Researcher: The target is a bacterial EAL domain-containing protein: MFTHHYQPIKSLNENRTELHIEALFRCEARNLFDQELLKKVPIEDQFDSIILQLKKLNRDFLVHFNVIPYITVEQLDSVYSVCLKRRVDPANVVIEVLEIGVVELQTLKHARNLGFKLALDDFGKGSSIENISTDFFFDFIKFDRSFLQSGVHLALISSLINDLQHFFPLTQFVLEGVESIGHYNFCKTLPLHYVQGFYLSKPLTIEELYMYNSKEKIAC

The starting minibinder is: STEQNRLFLKILIKLGKLIIELNKPSKSYKSIKKKIDAYQGFATDDNKDDVKKVLKELDEAADDDD

Predicted starting complex, target first:
Amino acid sequence: MFTHHYQPIKSLNENRTELHIEALFRCEARNLFDQELLKKVPIEDQFDSIILQLKKLNRDFLVHFNVIPYITVEQLDSVYSVCLKRRVDPANVVIEVLEIGVVELQTLKHARNLGFKLALDDFGKGSSIENISTDFFFDFIKFDRSFLQSGVHLALISSLINDLQHFFPLTQFVLEGVESIGHYNFCKTLPLHYVQGFYLSKPLTIEELYMYNSKEKIAC
Amino acid sequence: STEQNRLFLKILIKLGKLIIELNKPSKSYKSIKKKIDAYQGFATDDNKDDVKKVLKELDEAADDDD
């Protein structure tokens, strides 16, 4: 049996109204990622399970859905069919390309034509660099915690992100692995849009996400 | 366009420098080297030597895995 945990993605730019989250596949019995179980579950069933849980929030959401190692046109069409069935706008769904896979440009264009948002995970690691080109932008580019190492060139990191923003003006930047106030304060000095990590929130069960959602509405 | 490719190469060089500085796994070095190789024809007089230096450093970093 499978389930999902949900990790909030915090905006650095204040007052976003949608719930921005990443859905993380789990083996229900072990509460851990299980690649063999993942392979046995059709991608549309994984996605439908997420949507059924999130619709109960009665709130606009933006959910990142991880595809491993890549997604085919047929699988994209199946996920889109779930969006139609459940009356979910594909623009509320971010298809997240992992660093272990390369997705063909035509497949990425197909996802955008269906209305999905796109994210590139662990930029600079593994095959992630092979997924970018001059002819296509991702809605989100995500940097891992190694970019937070102390003594690393802040000016070079900032310069890179600024050049990426200039080249891809519609792309927003996320830094992952924020585990301390020091990490968080460092991120605030960078031209980032979002942060994610245990300092802000651990991955939540759906029950914990319901409680998180209730508290966030009151605090606003 | 030629201007877009020049800007993209500039981004790849900065990323290559960061990957070297962060001491990432050799797969990262090979991936960024491959991308820079593909775009090095768009180097200008301002960055041509820097491009060559970064390619050499990435190549050396990738070979450390043996």
């Amino acid at each position: 049996m499978f389930t999902h945990h949900y990790q909030p993605i915090k905006s650095l730019n204040e007052n976003r109204t949608e719930l921005h989250i990443e859905a993380l596949f789990r083996c229900e019995a072990r509460n851990l990622f299980d690649q063999e179980l993942l392979k046995k579950v059709p991608i549309e069933d994984q996605f439908d399970s997420i949507i059924l849980q999130l619709k109960k929030l009665n709130r606009d959401f933006l959910v990142h859905f991880n595809v491993i190692p890549y997604i085919t046109v047929e699988q994209l069409d199946s996920v889109y069919s779930v969006c139609l069935k459940r009356r979910v706008d594909p623009a509320n769904v971010v298809i997240e390309v992992l660093e272990i896979g390369v997705v063909e440009l035509q497949t990425l264009k197909h996802a955008r034509n269906l209305g999905f948002k796109l994210a590139l995970d662990d930029f600079g690691k593994g095959s992630s660099i092979e997924n970018i080109s001059t002819d296509f932008f991702f809605d989100f580019i995500k940097f891992d915690r190694s970019f937070l190492q102390s003594g690393v060139h802040l000016a070079l990191i900032s310069s890179l992100i600024n050049d990426l923003q200039h080249f891809f003006p519609l792309t927003q930047f996320v830094l992952e692995g924020v585990e301390s106030i020091g990490h968080y304060n460092f991120c605030k000095t960078l031209p980032l849009h979002y942060v994610q990590g245990f300092y802000l929130s651990k991955p939540l069960t759906i029950e914990e996400l319901y409680m998180y959602n209730s508290k966030e509405k009151i605090a606003c | 366009s030629t201007e877009q490719n020049r800007l993209f190469l500039k981004i790849l060089i900065k990323l290559g420098k960061l990957i070297i500085e962060l001491n990432k796994p050799s797969k990262s070095y090979k991936s960024i080297k491959k991308k820079i190789d593909a775009y090095q024809g768009f180097a200008t007089d301002d960055n041509k030597d820097d491009v060559k230096k970064v390619l050499k450093e990435l190549d050396e970093a990738a070979d450390d895995d043996d």

Modeller: All the structures and binding outcomes here are computed predictions, not measurements.

Researcher: The first round is L7D/I11R, in the binder's first helix. Both residues lie against target F167, and I11 also meets target D163 and L164. What happens?

Modeller: Predicted affinity decreases sharply, so the starting design remains the baseline. The binder shifts to another pose, where neither new residue holds a steady contact. Charged groups probably suit this hydrophobic patch poorly, though either substitution could be responsible.

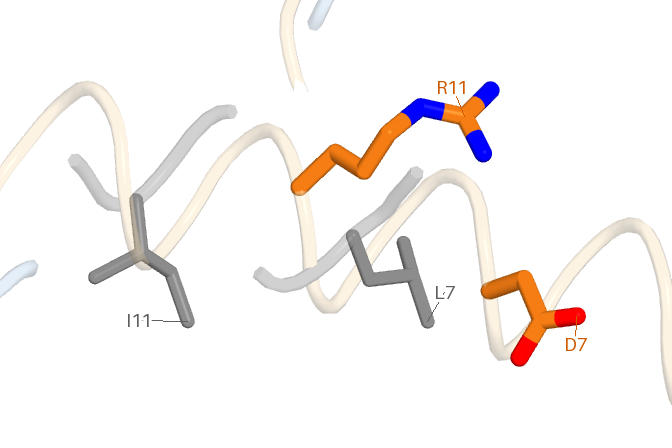
L7D/I11R, with the old binder overlaid on the new pose, old side chains gray and new ones orange; target residues, blue in close-ups, are too distant to appear. Each close-up shows one of several predicted models, with close polar atoms joined by dashes; the discussion ignores those that don't recur across predictions.

Researcher: What about Q4R/K10R in the same helix? Q4 rests on target F167, while K10 has no stable partner.

Modeller: This outperforms the baseline in silico and replaces it. R4 keeps the ring contact and adds a hydrogen bond to the backbone of target T134, while R10 stays unengaged. Arginine's reach plausibly helps at position 4, but neither substitution is tested alone.

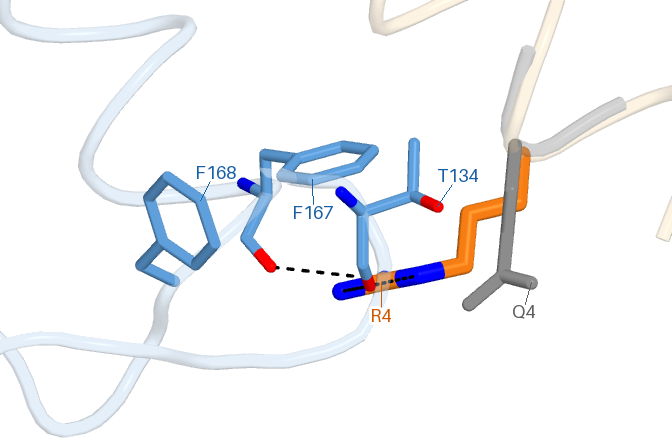
Q4R beside target T134, F167 and F168.

Researcher: Next is L7Q/K24M. L7 touches target F167. K24, in the loop between helices, forms a salt bridge with target D144 and a hydrogen bond with target S146.

Modeller: The pair is predicted to boost binding and becomes the baseline. Q7 still touches target F167, and M24 trades the polar links for packing against target K125 and F147. Covering that aromatic ring may be worth more than an exposed salt bridge.

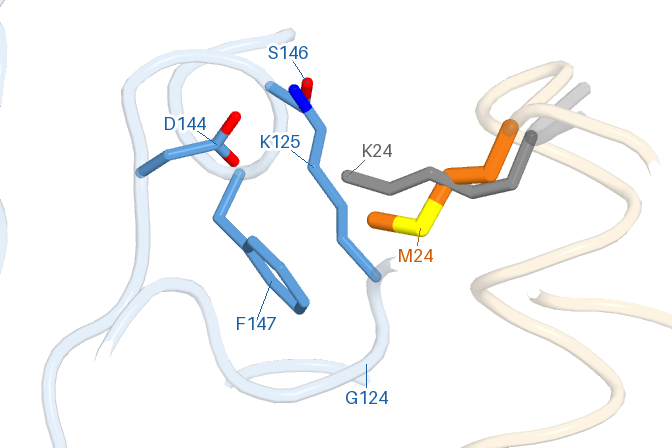
K24M among target K125, D144, S146 and F147.

Researcher: How does L12D/L18F fare? In the first helix, L12 contacts target I129, and L18 sits against target L156, I157 and L160.

Modeller: It is far less likely to bind, by the model, and is dropped. No reliable pose emerges, so contacts cannot explain it. A charge beside isoleucine or an oversized ring in the aliphatic cluster could each be costly.

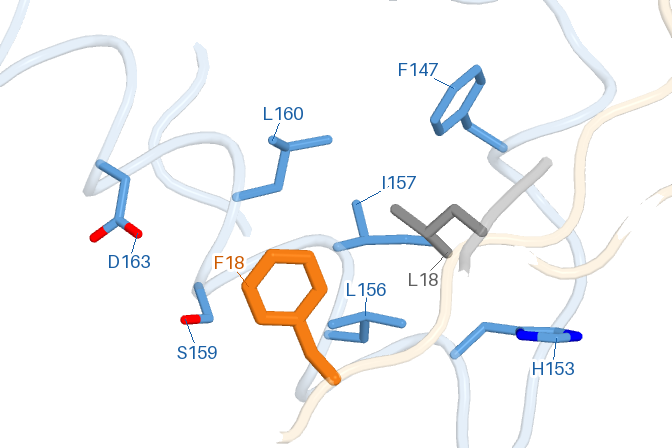
L18F, overlaid on the earlier pose, near target L156, I157 and L160.

Researcher: And R4N/L18D? R4 now hydrogen-bonds to the backbone at target T134 and F167, and L18 occupies that same cluster.

Modeller: Expect a much weaker binder; the baseline stands. N4 only grazes its partners, and D18 retains just target L156. Asparagine is probably too short, and aspartate gives up hydrophobic packing while being costly to bury.

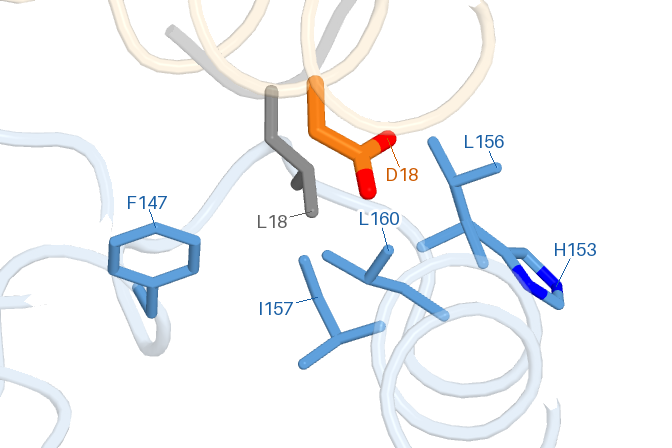
L18D near target L156, I157 and L160.

Researcher: What does R4K/Q7L do? Both positions lean on target F167, with R4 also making its backbone bonds.

Modeller: Predicted affinity is essentially unchanged, so neither is kept. K4 still bonds to the backbone of target T134, and both new residues contact target F167. Lysine seems a workable substitute for arginine. Restoring leucine at no evident cost also hints that M24 drove the earlier gain.

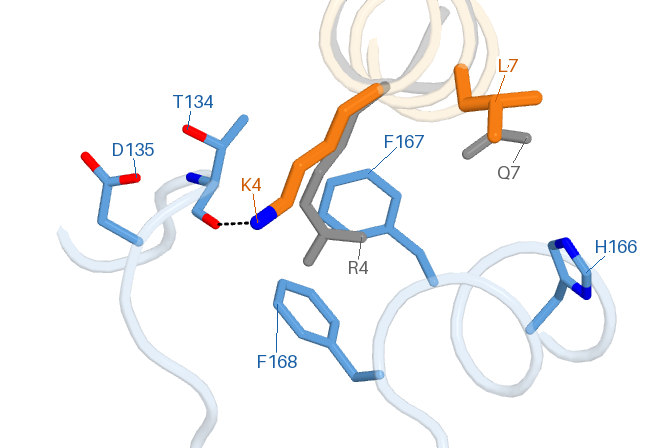
R4K/Q7L near target T134 and F167.

Researcher: Consider R4W/S28Q. R4 links target T134 and F167. S28, in the second helix, touches target K125 and bonds to the backbone of target G126.

Modeller: It underperforms badly in silico and is set aside. Q28 preserves serine's contacts, while W4 lies against target S133, T134 and F167 without the hydrogen bonds. Losing those may matter, though glutamine's extra bulk could too.

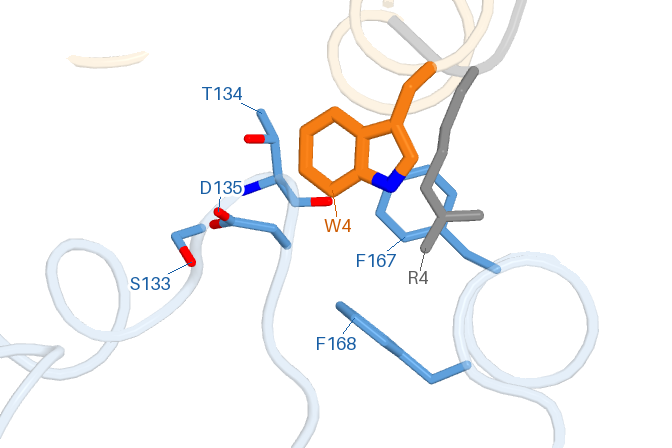
R4W beside target S133, T134 and F167.

Researcher: Then L15W/L22T, in the first helix. L15 nestles among target F123, G124, I129 and L160, and L22 meets target S146, F147 and Q149.

Modeller: Predicted affinity decreases, leaving the baseline in place. W15 and the binder's L18 both lose target L160, and T22 loses target Q149. Tryptophan may hold the helix away from the hydrophobic surface, while threonine covers less than leucine.

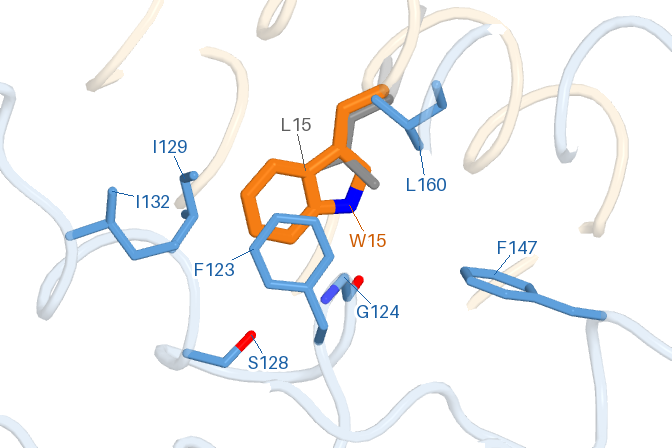
L15W among target F123, G124, I129 and L160.

Researcher: What of F8E/E21Q, at opposite ends of that helix? F8 contacts target I132, T134 and F167, and E21 touches target H153.

Modeller: These are predicted to diminish binding greatly and are discarded. The pose changes, with E8 bonding to target S150 and H153, and Q21 landing by target I100 and I132. Replacing a ring with a charge plausibly removes an anchor.

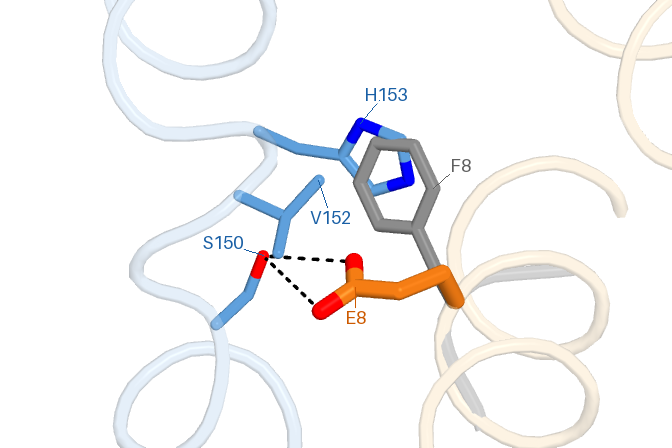
F8E, with the old binder overlaid on the new pose, near target S150, V152 and H153.

Researcher: In the second helix, take K34R/K35W. K34 makes a salt bridge with target E130. K35 lies along target I129 and E130 and bonds to the backbone of target I132.

Modeller: By the model, binding is about as likely as before, and the baseline holds. R34 keeps the salt bridge, while W35 keeps the backbone bond but loses target I129. This edge appears to accept larger side chains without rewarding them.

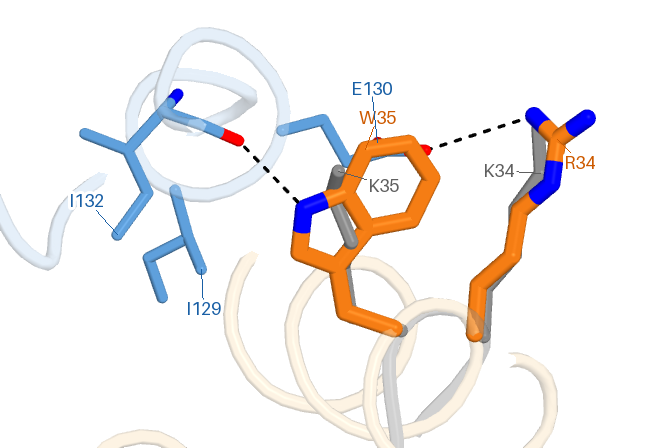
K34R/K35W beside target I129, E130 and I132.

Researcher: How about R4W/I19R? R4 has its bonds to target T134 and F167, and I19, in the first helix, touches target G124.

Modeller: Predicted affinity decreases steeply, so this is not kept. R19 bonds to the backbone at target G124 and G126 and pairs with target E130. However, W4 again lacks hydrogen bonds, and the binder's F8 loses target I132 and T134. Both tryptophan variants loosen F8, suggesting the bulky ring disturbs its neighbor.

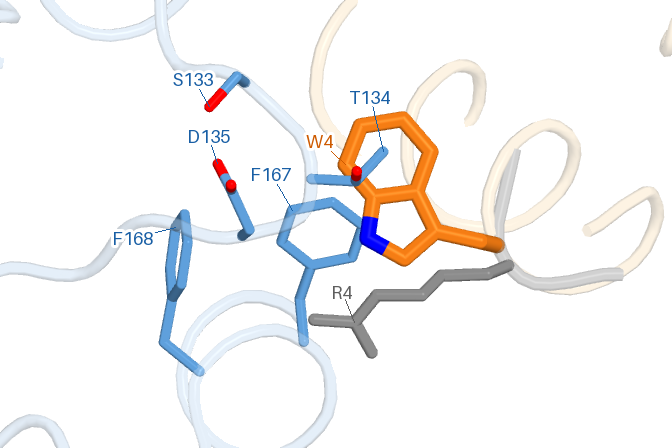
R4W near target T134 and F167.

Researcher: And R4A/L12Y? These replace R4's hold on target T134 and F167, and L12's contact with target I129.

Modeller: The variant heavily underperforms the baseline in silico and is dropped. In a different pose, A4 merely brushes target S146 and V152, while Y12 bonds to target D163 and the backbone of target L160. Removing arginine's tether or crowding position 12 might displace the helix.

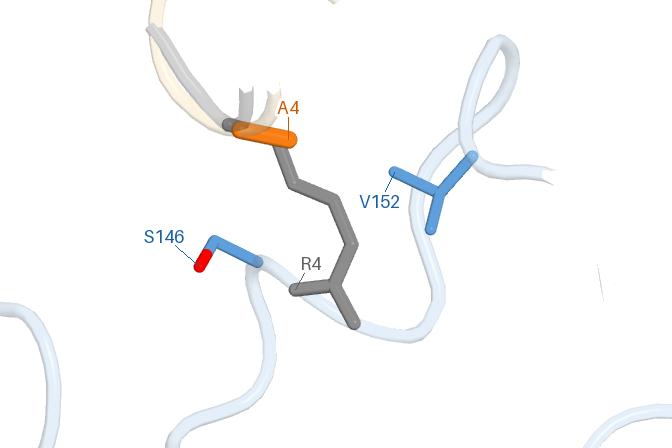
R4A, with the old binder overlaid on the new pose, near target S146 and V152.

Researcher: Next comes E21A/K35M. E21 rests on target H153, and K35 touches target I129 and E130 and bonds to the backbone of target I132.

Modeller: This is expected to be a stronger binder and becomes the baseline. A21 still meets target H153, while M35 packs against target E130 and I132 without the hydrogen bond. Shedding charges may make these edges easier to bury, though the credit cannot be divided.

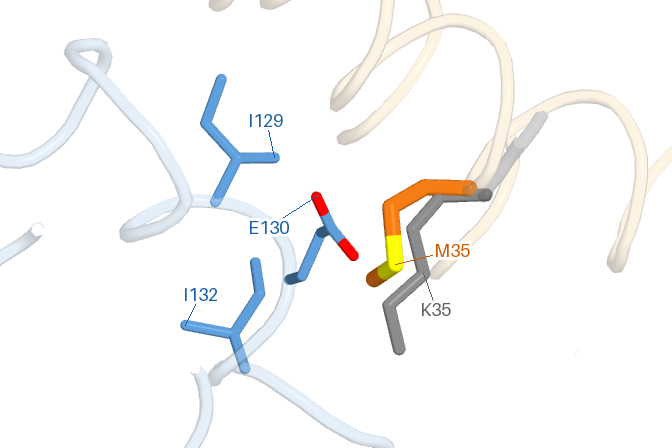
K35M beside target I129, E130 and I132.

Researcher: What about L22I/K27S? L22 now contacts target F147, Q149 and S150, and K27, in the second helix, lies over target G126 and S127.

Modeller: Predicted affinity holds level, so the baseline stays. I22 meets target S146, F147 and S150, while S27 scarcely reaches target G126. Isoleucine apparently provides similar cover, and lysine's contacts seem dispensable.

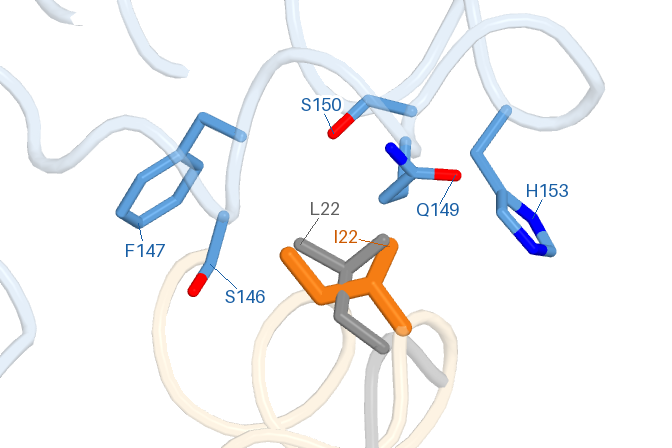
L22I near target S146, F147, Q149 and S150.

Researcher: How does F8Q/M35Y compare? F8 spans target I132, S133, T134 and F167, and M35 touches target E130 and I132.

Modeller: It is less likely to bind, by the model, and is not adopted. Q8 bonds to the backbone of target I132 and still touches target F167, but the binder's R4 loses its bond to target T134. Y35 meets target I129, E130 and S133. Since position 35 accepted tryptophan earlier, losing phenylalanine is the likelier cause.

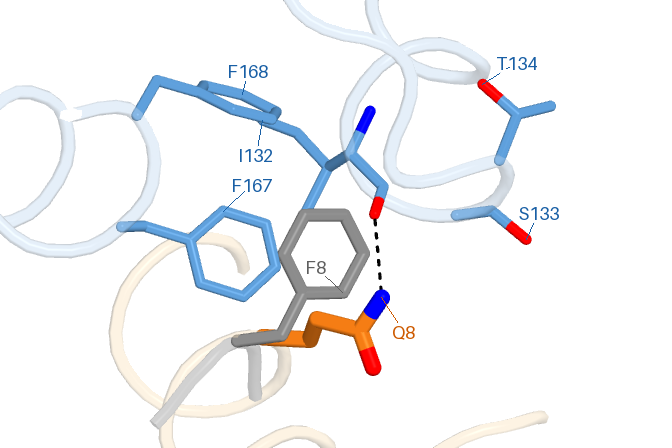
F8Q near target I132, T134 and F167.

Researcher: And K27S/I32M, in the second helix? K27 touches target G126 and S127, and I32 rests on target I129.

Modeller: It performs on a par with the baseline in silico and is not carried forward. S27 again makes little contact, and M32 keeps target I129. Either hydrophobic side chain seems adequate there.

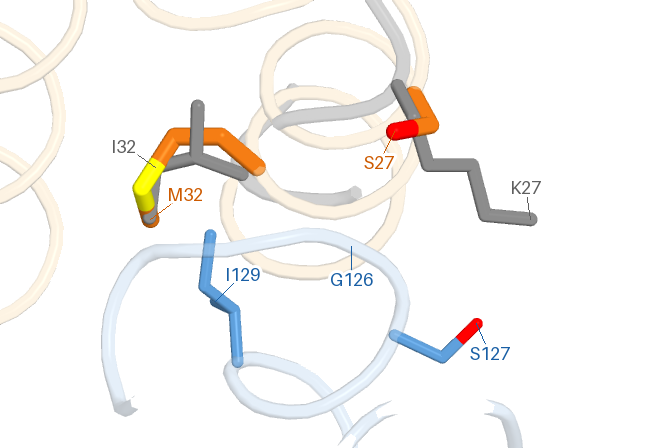
K27S/I32M beside target G126, S127 and I129.

Researcher: Which design is best overall?

Modeller: The one carrying Q4R/L7Q/K10R/E21A/K24M/K35M, with a confidently modelled interface and far stronger predicted binding than the start: STERNRQFLRILIKLGKLIIALNMPSKSYKSIKKMIDAYQGFATDDNKDDVKKVLKELDEAADDDD

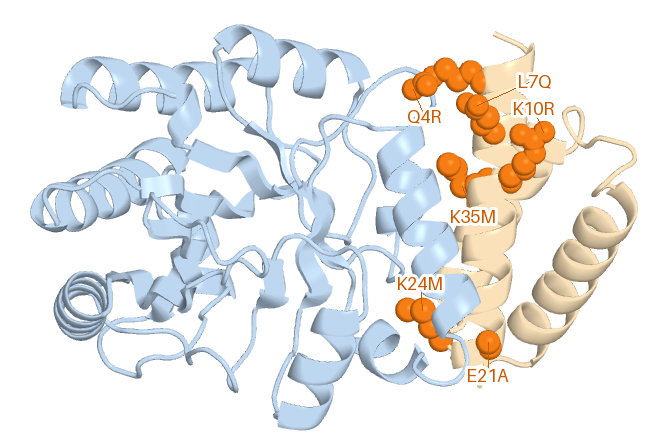
The final complex, with the target pale blue, the binder pale orange and substituted side chains as orange spheres.

Researcher: What does this target want from a binder?

Modeller: The predictions favor a hydrophobic stripe along the first helix: phenylalanine at 8 and aliphatic residues at 11, 15, 18 and 22, covering target F167, L164, L160, I129 and F147. Arginine or lysine at 4 reaches the backbone of target T134. The binder's K14 and K34 pair with target D163 and E130, though neither charge is ever removed. At the edges, alanine at 21 and methionine at 24 and 35 are favored, while 7, 27 and 32 allow some variety.

Because substitutions come in pairs, individual effects remain inferences. Still, the predictions argue against charges in the stripe, larger rings at 12, 15 or 18, and short side chains or tryptophan at 4.